# Side-chain swaps in a minibinder for a CaMKII association-domain protein

The target is a protein containing a calcium/calmodulin-dependent protein kinase II (CaMKII) association domain.

Target sequence: MSAPPEQASPEQHLMHLQARLLEAIACGDWNEYTELCSPELTCFEPECDGHLVDGLDFHKYYFELAAHKKSTAPPPQQPMMARPAPPPQTTVLNTRIKMFGDNGALVTYNRLIQVHDDQTKKPTTLISMETRIWERQPGNRWMNVHFHRSFQGKS

Starting binder sequence: MASSDDDRDYQRLLREIFRLVDRGMEEMKRSGISEEEIIERILPELMERFHELFGDVDPDEEEELEEILRQMIRYLLRQYR

A model of the two together, with the target as the first chain:
């Protein structure tokens, strides 16, 4: 049974929100993403080539574009589309939460991402280093306001 | 299912979008051509790049993809102007 809201620590609450956010991203769940992210969210990511992405509108196009990618997997032989896909496995390591007073939080963590290496033709693991800033809104509603992502191995 | 996708090709596409937009902004500043003219130059190149990375799509999906990419280009041109 979950603790009553007035007894849960801010850190416990943010751990829950962090899990929800990562699940929304993994599943392409735009509605849940907008429940957790500020309309003024700012992002640095390697694929944005040094640009700061400001606001949530570009993220919407990102979600829509990802839905149009052609799958390279063989078509299912059965109506797998009628069942919810299992959540993607995300390996999250080293989650740390640092509170700044009552209304701000820094959340840092690593993610392990398995990819196919085109050069070696073998599976490899990328390590993503991720930083999120969360801000508490009225009604104890926390929103992600900044995201920074980089990959291990870039010197 | 989305997180099981190969992020490498998607990252390449996004990087290409930003690169082409940067070039378009420089052309708008240098030559005074309109936002719509830059979009019409960038979009076919980006569509070709999408197909190189992810393969062909149905004609109806092609139209939707084109509109998504057009909106992305327009958004970025306005945000970084």
């Amino acid at each position: 049974m979950s603790a009553p809201p007035e007894q849960a620590s801010p850190e416990q609450h943010l751990m829950h929100l962090q899990a929800r956010l990562l699940e929304a991203i993994a599943c392409g769940d735009w509605n849940e993403y907008t429940e957790l992210c500020s309309p003024e969210l700012t992002c640095f990511e390697p694929e944005c080539d040094g640009h700061l992405v400001d606001g949530l509108d570009f993220h919407k196009y990102y979600f829509e574009l990802a839905a149009h990618k052609k799958s390279t997997a063989p078509p299912p032989q059965q109506p797998m589309m009628a069942r919810p896909a299992p959540p993607p496995q995300t390996t999250v390591l080293n989650t740390r939460i640092k509170m700044f007073g009552d209304n701000g939080a820094l959340v840092t963590y690593n993610r392990l991402i398995q990819v196919h290496d085109d050069q070696t033709k073998k599976p490899t693991t990328l390590i993503s280093m991720e930083t999120r800033i969360w801000e508490r809104q009225p009604g104890n509603r926390w929103m992600n306001v900044h995201f920074h992502r980089s990959f291990q191995g870039k010197s | 299912m989305a997180s099981s996708d190969d992020d490498r090709d998607y990252q390449r596409l996004l990087r290409e979008i930003f690169r082409l937009v940067d070039r378009g902004m420089e052309e708008m500043k240098r030559s005074g051509i309109s936002e719509e003219e830059i979009i019409e130059r960038i979009l076919p190149e980006l569509m070709e790049r999408f197909h190189e990375l992810f393969g062909d799509v149905d004609p109806d999906e092609e139209e939707e993809l084109e509109e998504i990419l057009r909106q992305m280009i327009r958004y970025l041109l306005r945000q970084y102007r």

All structures and binding outcomes described here come from computer prediction, not from measurement.

## 1. F18M

Phe18, in the binder's first helix, rests against the target's Cys48, His51, Val53 and Phe58. Swapping it for methionine is predicted to be harmful. Met18 reaches only Cys48 and His51, and the binder shifts on the target. A flexible chain probably fills this space less well than a flat ring. The starting binder remains the parent sequence.

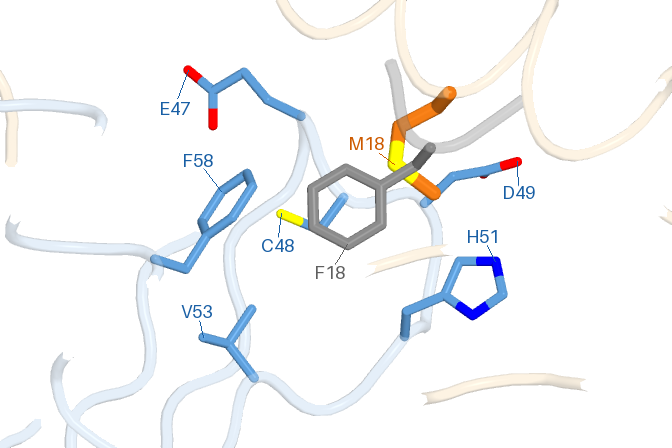
F18M near target Cys48, His51, Val53 and Phe58, with the old side chain gray, the new one orange and target residues blue. Only one of the repeated predictions is pictured each time, with dashes for its possible hydrogen bonds; the text follows the consensus of the predictions, so the two can differ.

## 2. F18Y

Tyrosine adds a hydroxyl to the same ring, beside target Cys48, His51, Val53 and Phe58. Predicted binding is reduced, so Phe18 stays. Tyr18 trades Val53 for Asp49, and binder Tyr80 loses its hydrogen bond to the backbone of target Leu52. The site seems to have little room for a polar tip.

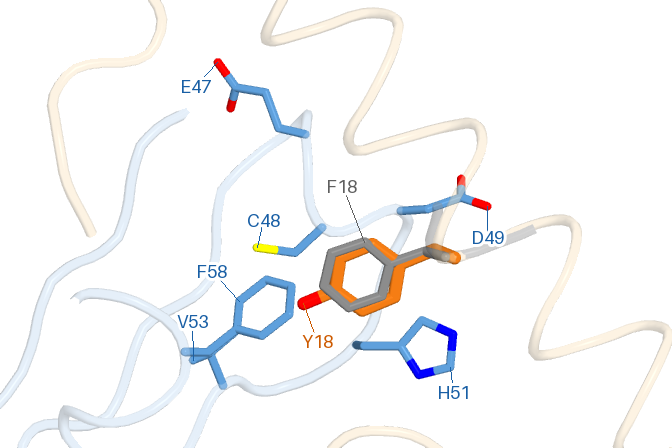
F18Y with target Cys48, Asp49, His51, Val53 and Phe58.

## 3. R12H

Binder Arg12, in the first helix, has no lasting contact with the target. Histidine here is predicted to be harmless but brings no gain, and is not kept. It finds no steady partner either, which may explain the indifference.

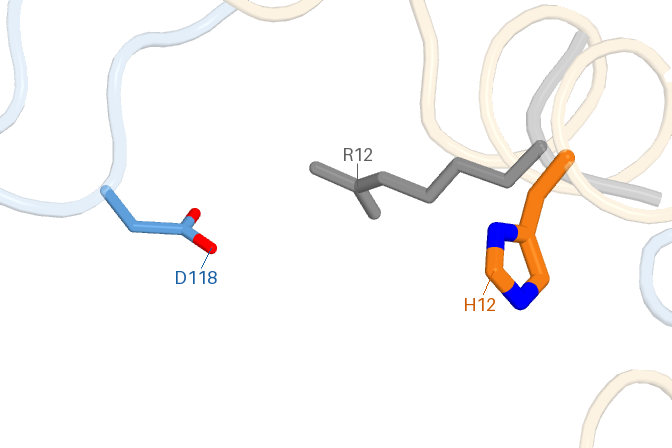
R12H and target Asp118.

## 4. M72Q

Met72, in the binder's third helix, lies against target Phe58, Tyr61 and Leu65. With glutamine, predicted binding is greatly reduced, and the swap is dropped. No reliable bound arrangement emerges, so new contacts cannot be assigned. Glutamine is close to methionine in size, which suggests that the cost lies in burying a polar amide among hydrophobic side chains.

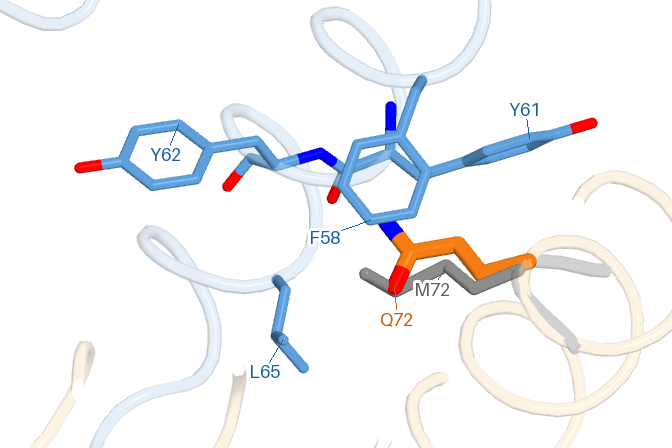
M72Q, overlaid on the earlier design's pose, with target Phe58, Tyr61, Tyr62 and Leu65.

## 5. Q71Y

The neighboring binder residue, Gln71, touches target Tyr61. Tyrosine leaves predicted binding essentially unchanged, and the parent sequence stands. The new ring also meets Tyr61, while binder Tyr75 loses that contact and binder Tyr10 loses target Tyr62. Any extra packing may simply be offset.

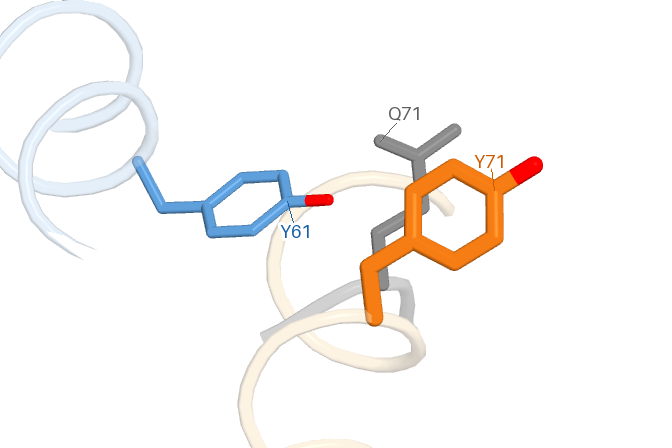
Q71Y beside target Tyr61.

## 6. Y10D

Tyr10, in the binder's first helix, contacts target Tyr62, Leu65, Ala66 and Lys69, and hydrogen-bonds to the backbone of Tyr62 and Ala66. Replacing it with aspartate is predicted to be helpful, and this design becomes the parent sequence.

Asp10 exchanges those interactions for a salt bridge with Lys69. Binder Leu14, Phe50 and Ile68 gain contacts with target Phe58, Lys69 and Tyr61, respectively, although binder Tyr75 loses Tyr61. A short acid plausibly complements the lysine while leaving room for the surrounding side chains to settle.

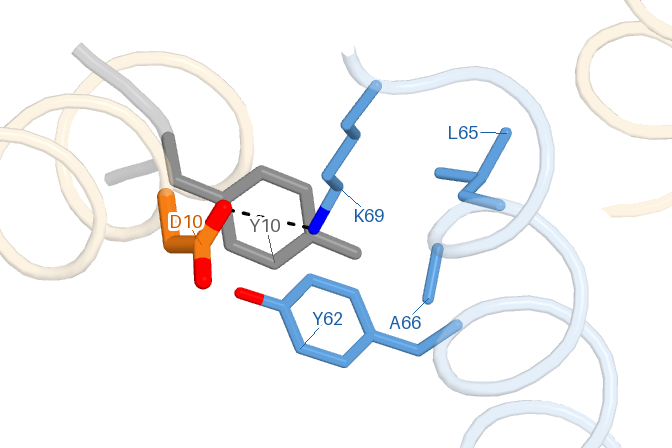
Y10D with target Tyr62, Leu65, Ala66 and Lys69.

## 7. D10E

Glutamate lengthens binder Asp10, the partner of target Lys69, by one methylene group. The design is inferior by the score, and aspartate is retained. Glu10 keeps the salt bridge, leans on Lys69 and hydrogen-bonds to target Tyr62, but binder Met72 loses touch with Tyr62. Charge alone is evidently not enough, and the longer chain may disturb nearby packing.

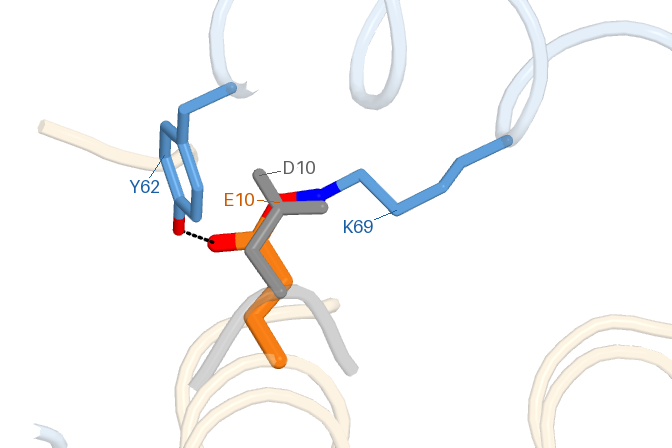
D10E with target Tyr62 and Lys69.

## 8. A2M

Ala2, in the binder's N-terminal tail, makes no consistent target contact. Methionine has no appreciable effect on predicted binding and is set aside. Met2 does lie against target Glu45, Cys48, Phe58 and Tyr62, and its backbone hydrogen-bonds to Glu45. Contacts from a flexible tail may be too easily rearranged to add much.

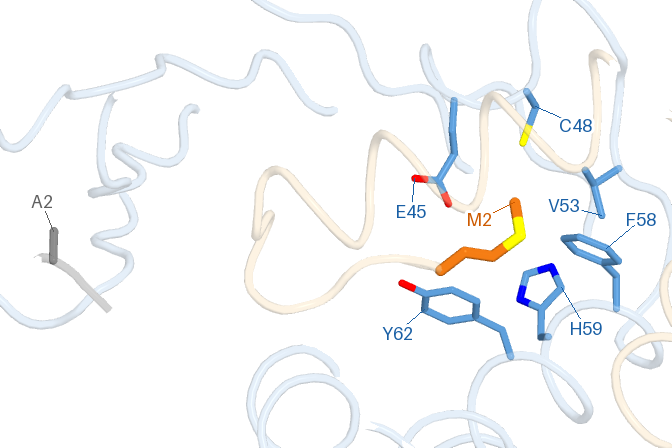
A2M, with the old binder overlaid on the new pose, near target Glu45, Cys48, Phe58 and Tyr62.

## 9. Y75L

Tyr75, in the binder's third helix, sits against target Asp57 and Phe58 and hydrogen-bonds to the backbone of Asp54. Leucine improves predicted binding, and the swap joins Y10D in the parent sequence.

Leu75 keeps the packing but cannot make the hydrogen bond. Binder Gln79 takes it over, switching from the backbone of target Leu52 to that of Asp54. The hydroxyl thus appears dispensable, and a compact, helix-favoring side chain may fit better.

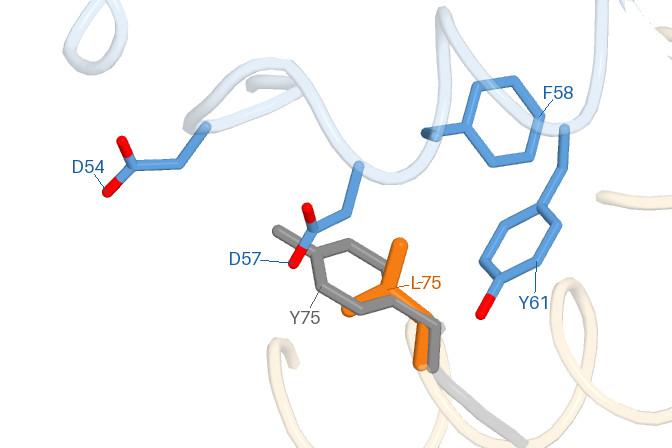
Y75L with target Asp54, Asp57, Phe58 and Tyr61.

## 10. Q11I

Gln11, in the binder's first helix, contacts target Glu47. Isoleucine is predicted to be harmful and is not adopted. Ile11 keeps Glu47 and adds Phe151, but contacts shift elsewhere. Despite some gains, binder Arg8, Asp22 and Met72 lose their packing on target Val115, His51 and Tyr62, respectively. A branched, nonpolar residue may suit the acidic neighbor less well than a flexible amide.

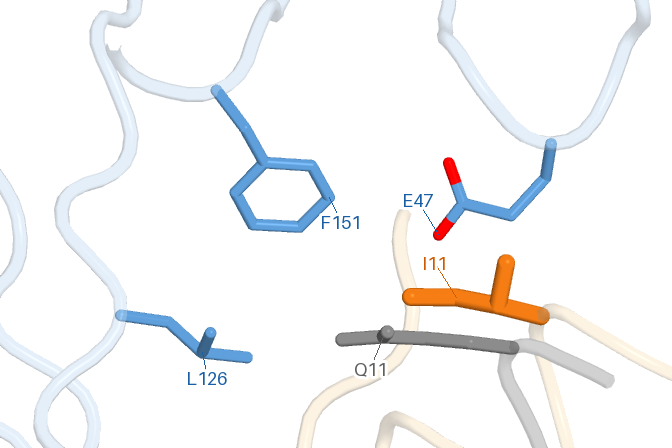
Q11I with target Glu47, Leu126 and Phe151.

## 11. S4K

Ser4, in the binder's tail, has no regular partner on the target. With lysine, predicted binding is about the same, so serine stays. Lys4 only grazes target Ile25, and its charge probably remains in solvent.

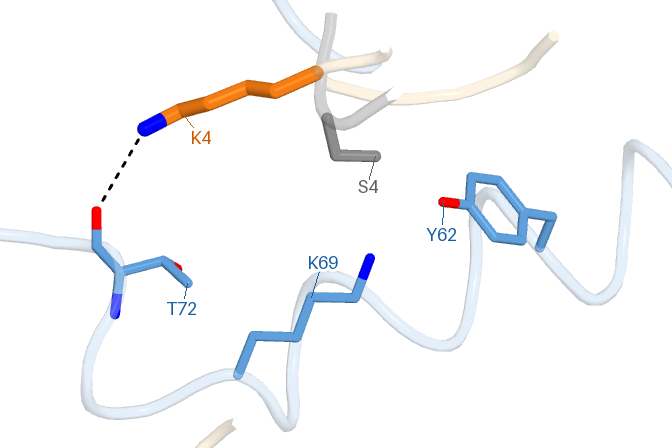
S4K with target Tyr62, Lys69 and Thr72.

## 12. L65Q

The binder's Leu65, in its third helix, rests on target His68. Glutamine is predicted to be very harmful, and leucine is kept. Gln65 still touches His68, but binder Phe50 and Val57 no longer do, and binder Glu61 loses its salt bridge to target Lys70. A new hydrogen bond from binder Ser3 to target Tyr62 does not make up for this. The leucine likely holds together a hydrophobic cluster that presents these residues to the target.

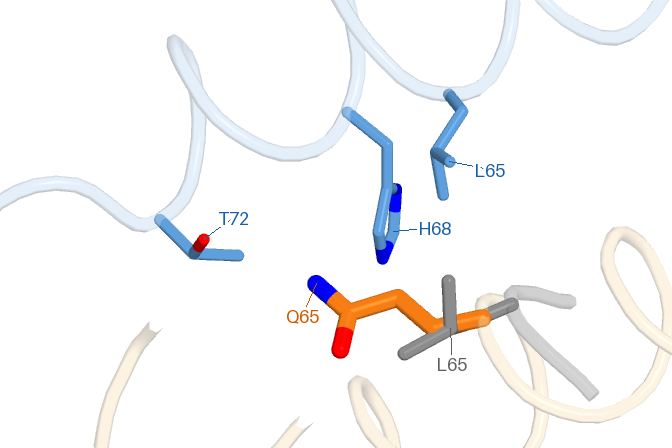
Binder L65Q with target Leu65, His68 and Thr72.

## 13. A2E

In the current parent sequence, binder Ala2 touches target Phe63. Glutamate is predicted to be neutral and is not carried forward. Glu2 contacts target Ile25, Tyr33 and Phe147, with a hydrogen bond to Tyr33 and a salt bridge to Arg132. Binder Asp6 also pairs with target Arg149. As with methionine, new contacts at this position bring no benefit, perhaps because fixing a mobile tail has its own cost.

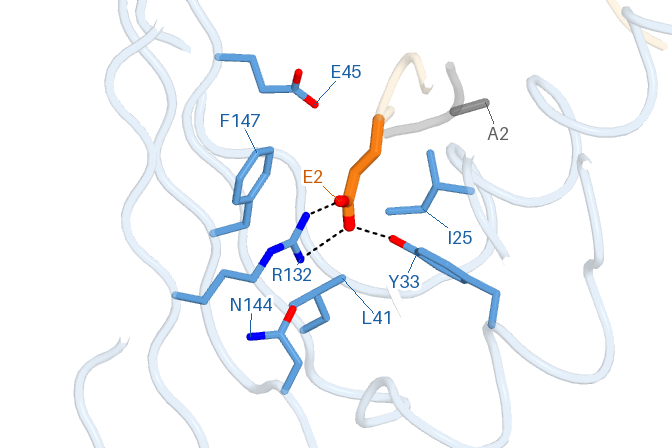
A2E with target Ile25, Tyr33, Arg132 and Phe147.

## 14. M1L

The binder's first residue, Met1, lies on target Glu45, Phe58 and Tyr62. Leucine scores about level with it, and the parent sequence is unaltered. Leu1 exchanges Tyr62 for His59 and forms a backbone hydrogen bond to Glu45. Either hydrophobic residue seems adequate here.

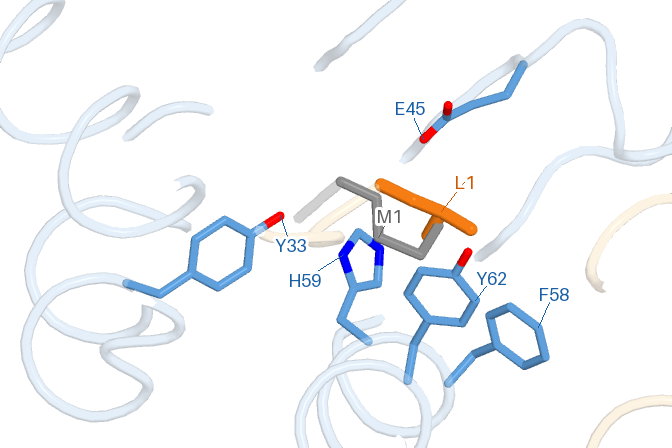
M1L with target Glu45, Phe58, His59 and Tyr62.

## 15. Q71N

Asparagine shortens binder Gln71, which touches target Tyr61. Predicted binding is effectively unchanged, and glutamine remains. Asn71 keeps the contact, as tyrosine did, suggesting an edge position that accepts quite different sizes.

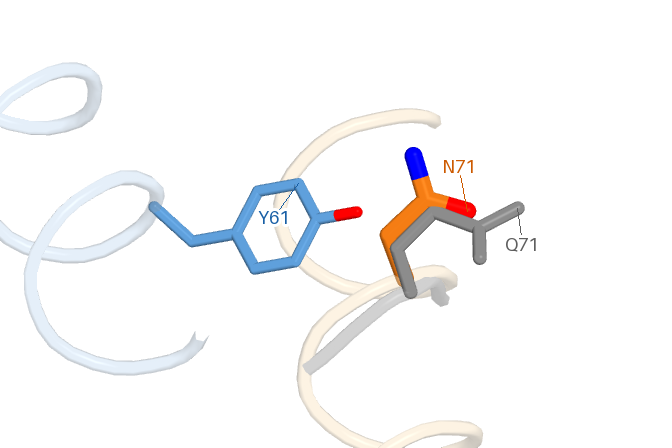
Q71N beside target Tyr61.

## 16. S3T

Binder Ser3, in the tail, only brushes target Ile25. Threonine is predicted to be harmless, with no advantage, and is left out. Thr3 meets target Tyr62 and Phe63, and binder Asp10 gains a hydrogen bond to Tyr62. These additions do not explain why the outcome is flat.

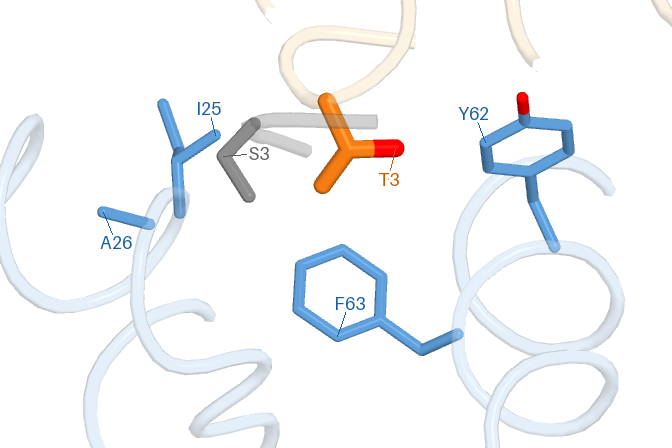
S3T with target Ile25, Ala26, Tyr62 and Phe63.

## 17. L69N

Leu69, in the binder's third helix, contacts the target's Leu65. The asparagine design is far inferior by the score and is discarded. Asn69 instead touches and hydrogen-bonds to target Tyr61, and the binder moves. Binder Leu14 and Ile17 now reach Tyr61, while binder Arg8, Asp22 and Phe50 lose their packing on target Val115, His51 and Lys69. A short polar residue probably undermines both the hydrophobic interface and the helix behind it.

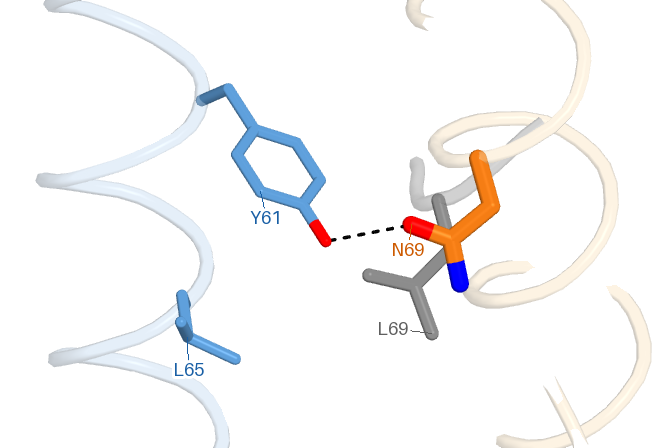
L69N with target Tyr61 and Leu65.

## 18. A2G

Glycine removes the methyl group of binder Ala2, which touches target Phe63. Predicted binding hardly changes, and alanine is retained. Gly2 makes only a glancing contact with target Ile25. Small, large and charged residues all fare alike here, consistent with a tail that contributes little.

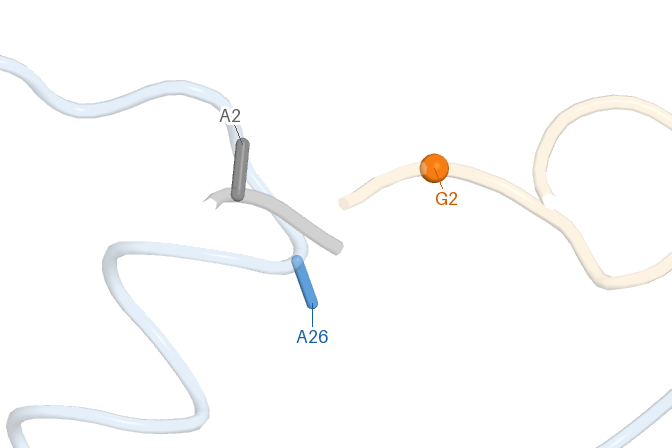
A2G, with the old binder overlaid on the new pose, near target Ala26.

## 19. F54Y

Phe54, in the binder's second helix, leans on target Lys69. Tyrosine is predicted to be neither helpful nor harmful, so the parent sequence is kept. Its ring holds the same contact, although binder Val57 loses target His68. Unlike position 18, this site presumably leaves the hydroxyl room to face solvent.

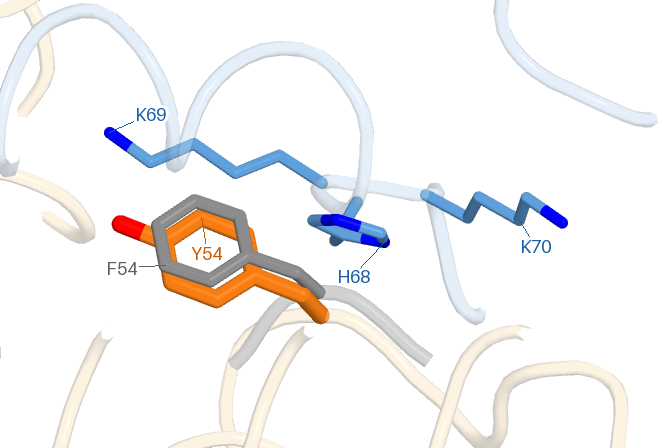
F54Y with target His68, Lys69 and Lys70.

## The best design and what the target favors

The best overall is design 9, which carries Y10D and Y75L. Its predicted binding is greatly improved over the starting binder's, and its interface is modelled with confidence.

Final binder sequence: MASSDDDRDDQRLLREIFRLVDRGMEEMKRSGISEEEIIERILPELMERFHELFGDVDPDEEEELEEILRQMIRLLLRQYR

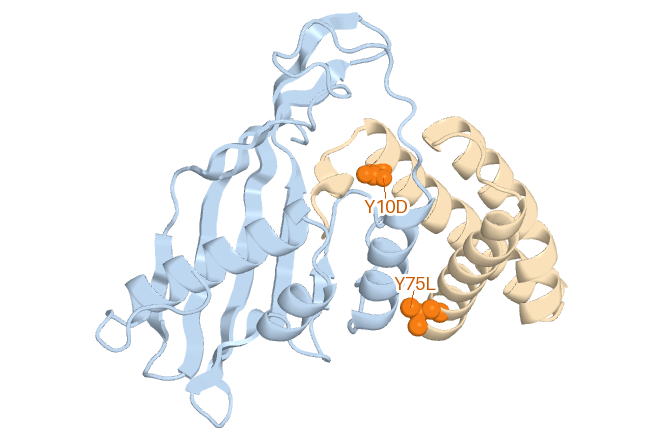
The final complex, with the target pale blue, the binder pale orange and the side chains that differ from the start as orange spheres.

The predictions favor hydrophobic side chains along the target helix bearing Phe58, Tyr61, Tyr62, Leu65 and His68. Binder Met72, Leu69 and Leu65 appear to carry this surface, since a polar amide at any of them sharply reduces predicted binding. Binder position 18, between that helix and the target's Cys48 to Val53 loop, prefers phenylalanine to methionine or tyrosine.

Around this core, smaller side chains can fare better. Binder position 10, opposite target Lys69, favors aspartate over tyrosine or glutamate. Position 75, against target Asp57 and Phe58, favors leucine over tyrosine, and position 11, beside target Glu47, favors glutamine over isoleucine. The binder's tail and positions 12, 54 and 71 tolerate the swaps tried without gaining from them.

The predictions argue against polar groups in the hydrophobic core, extra length at position 10, and judging a swap by its new contacts without checking what its neighbors lose.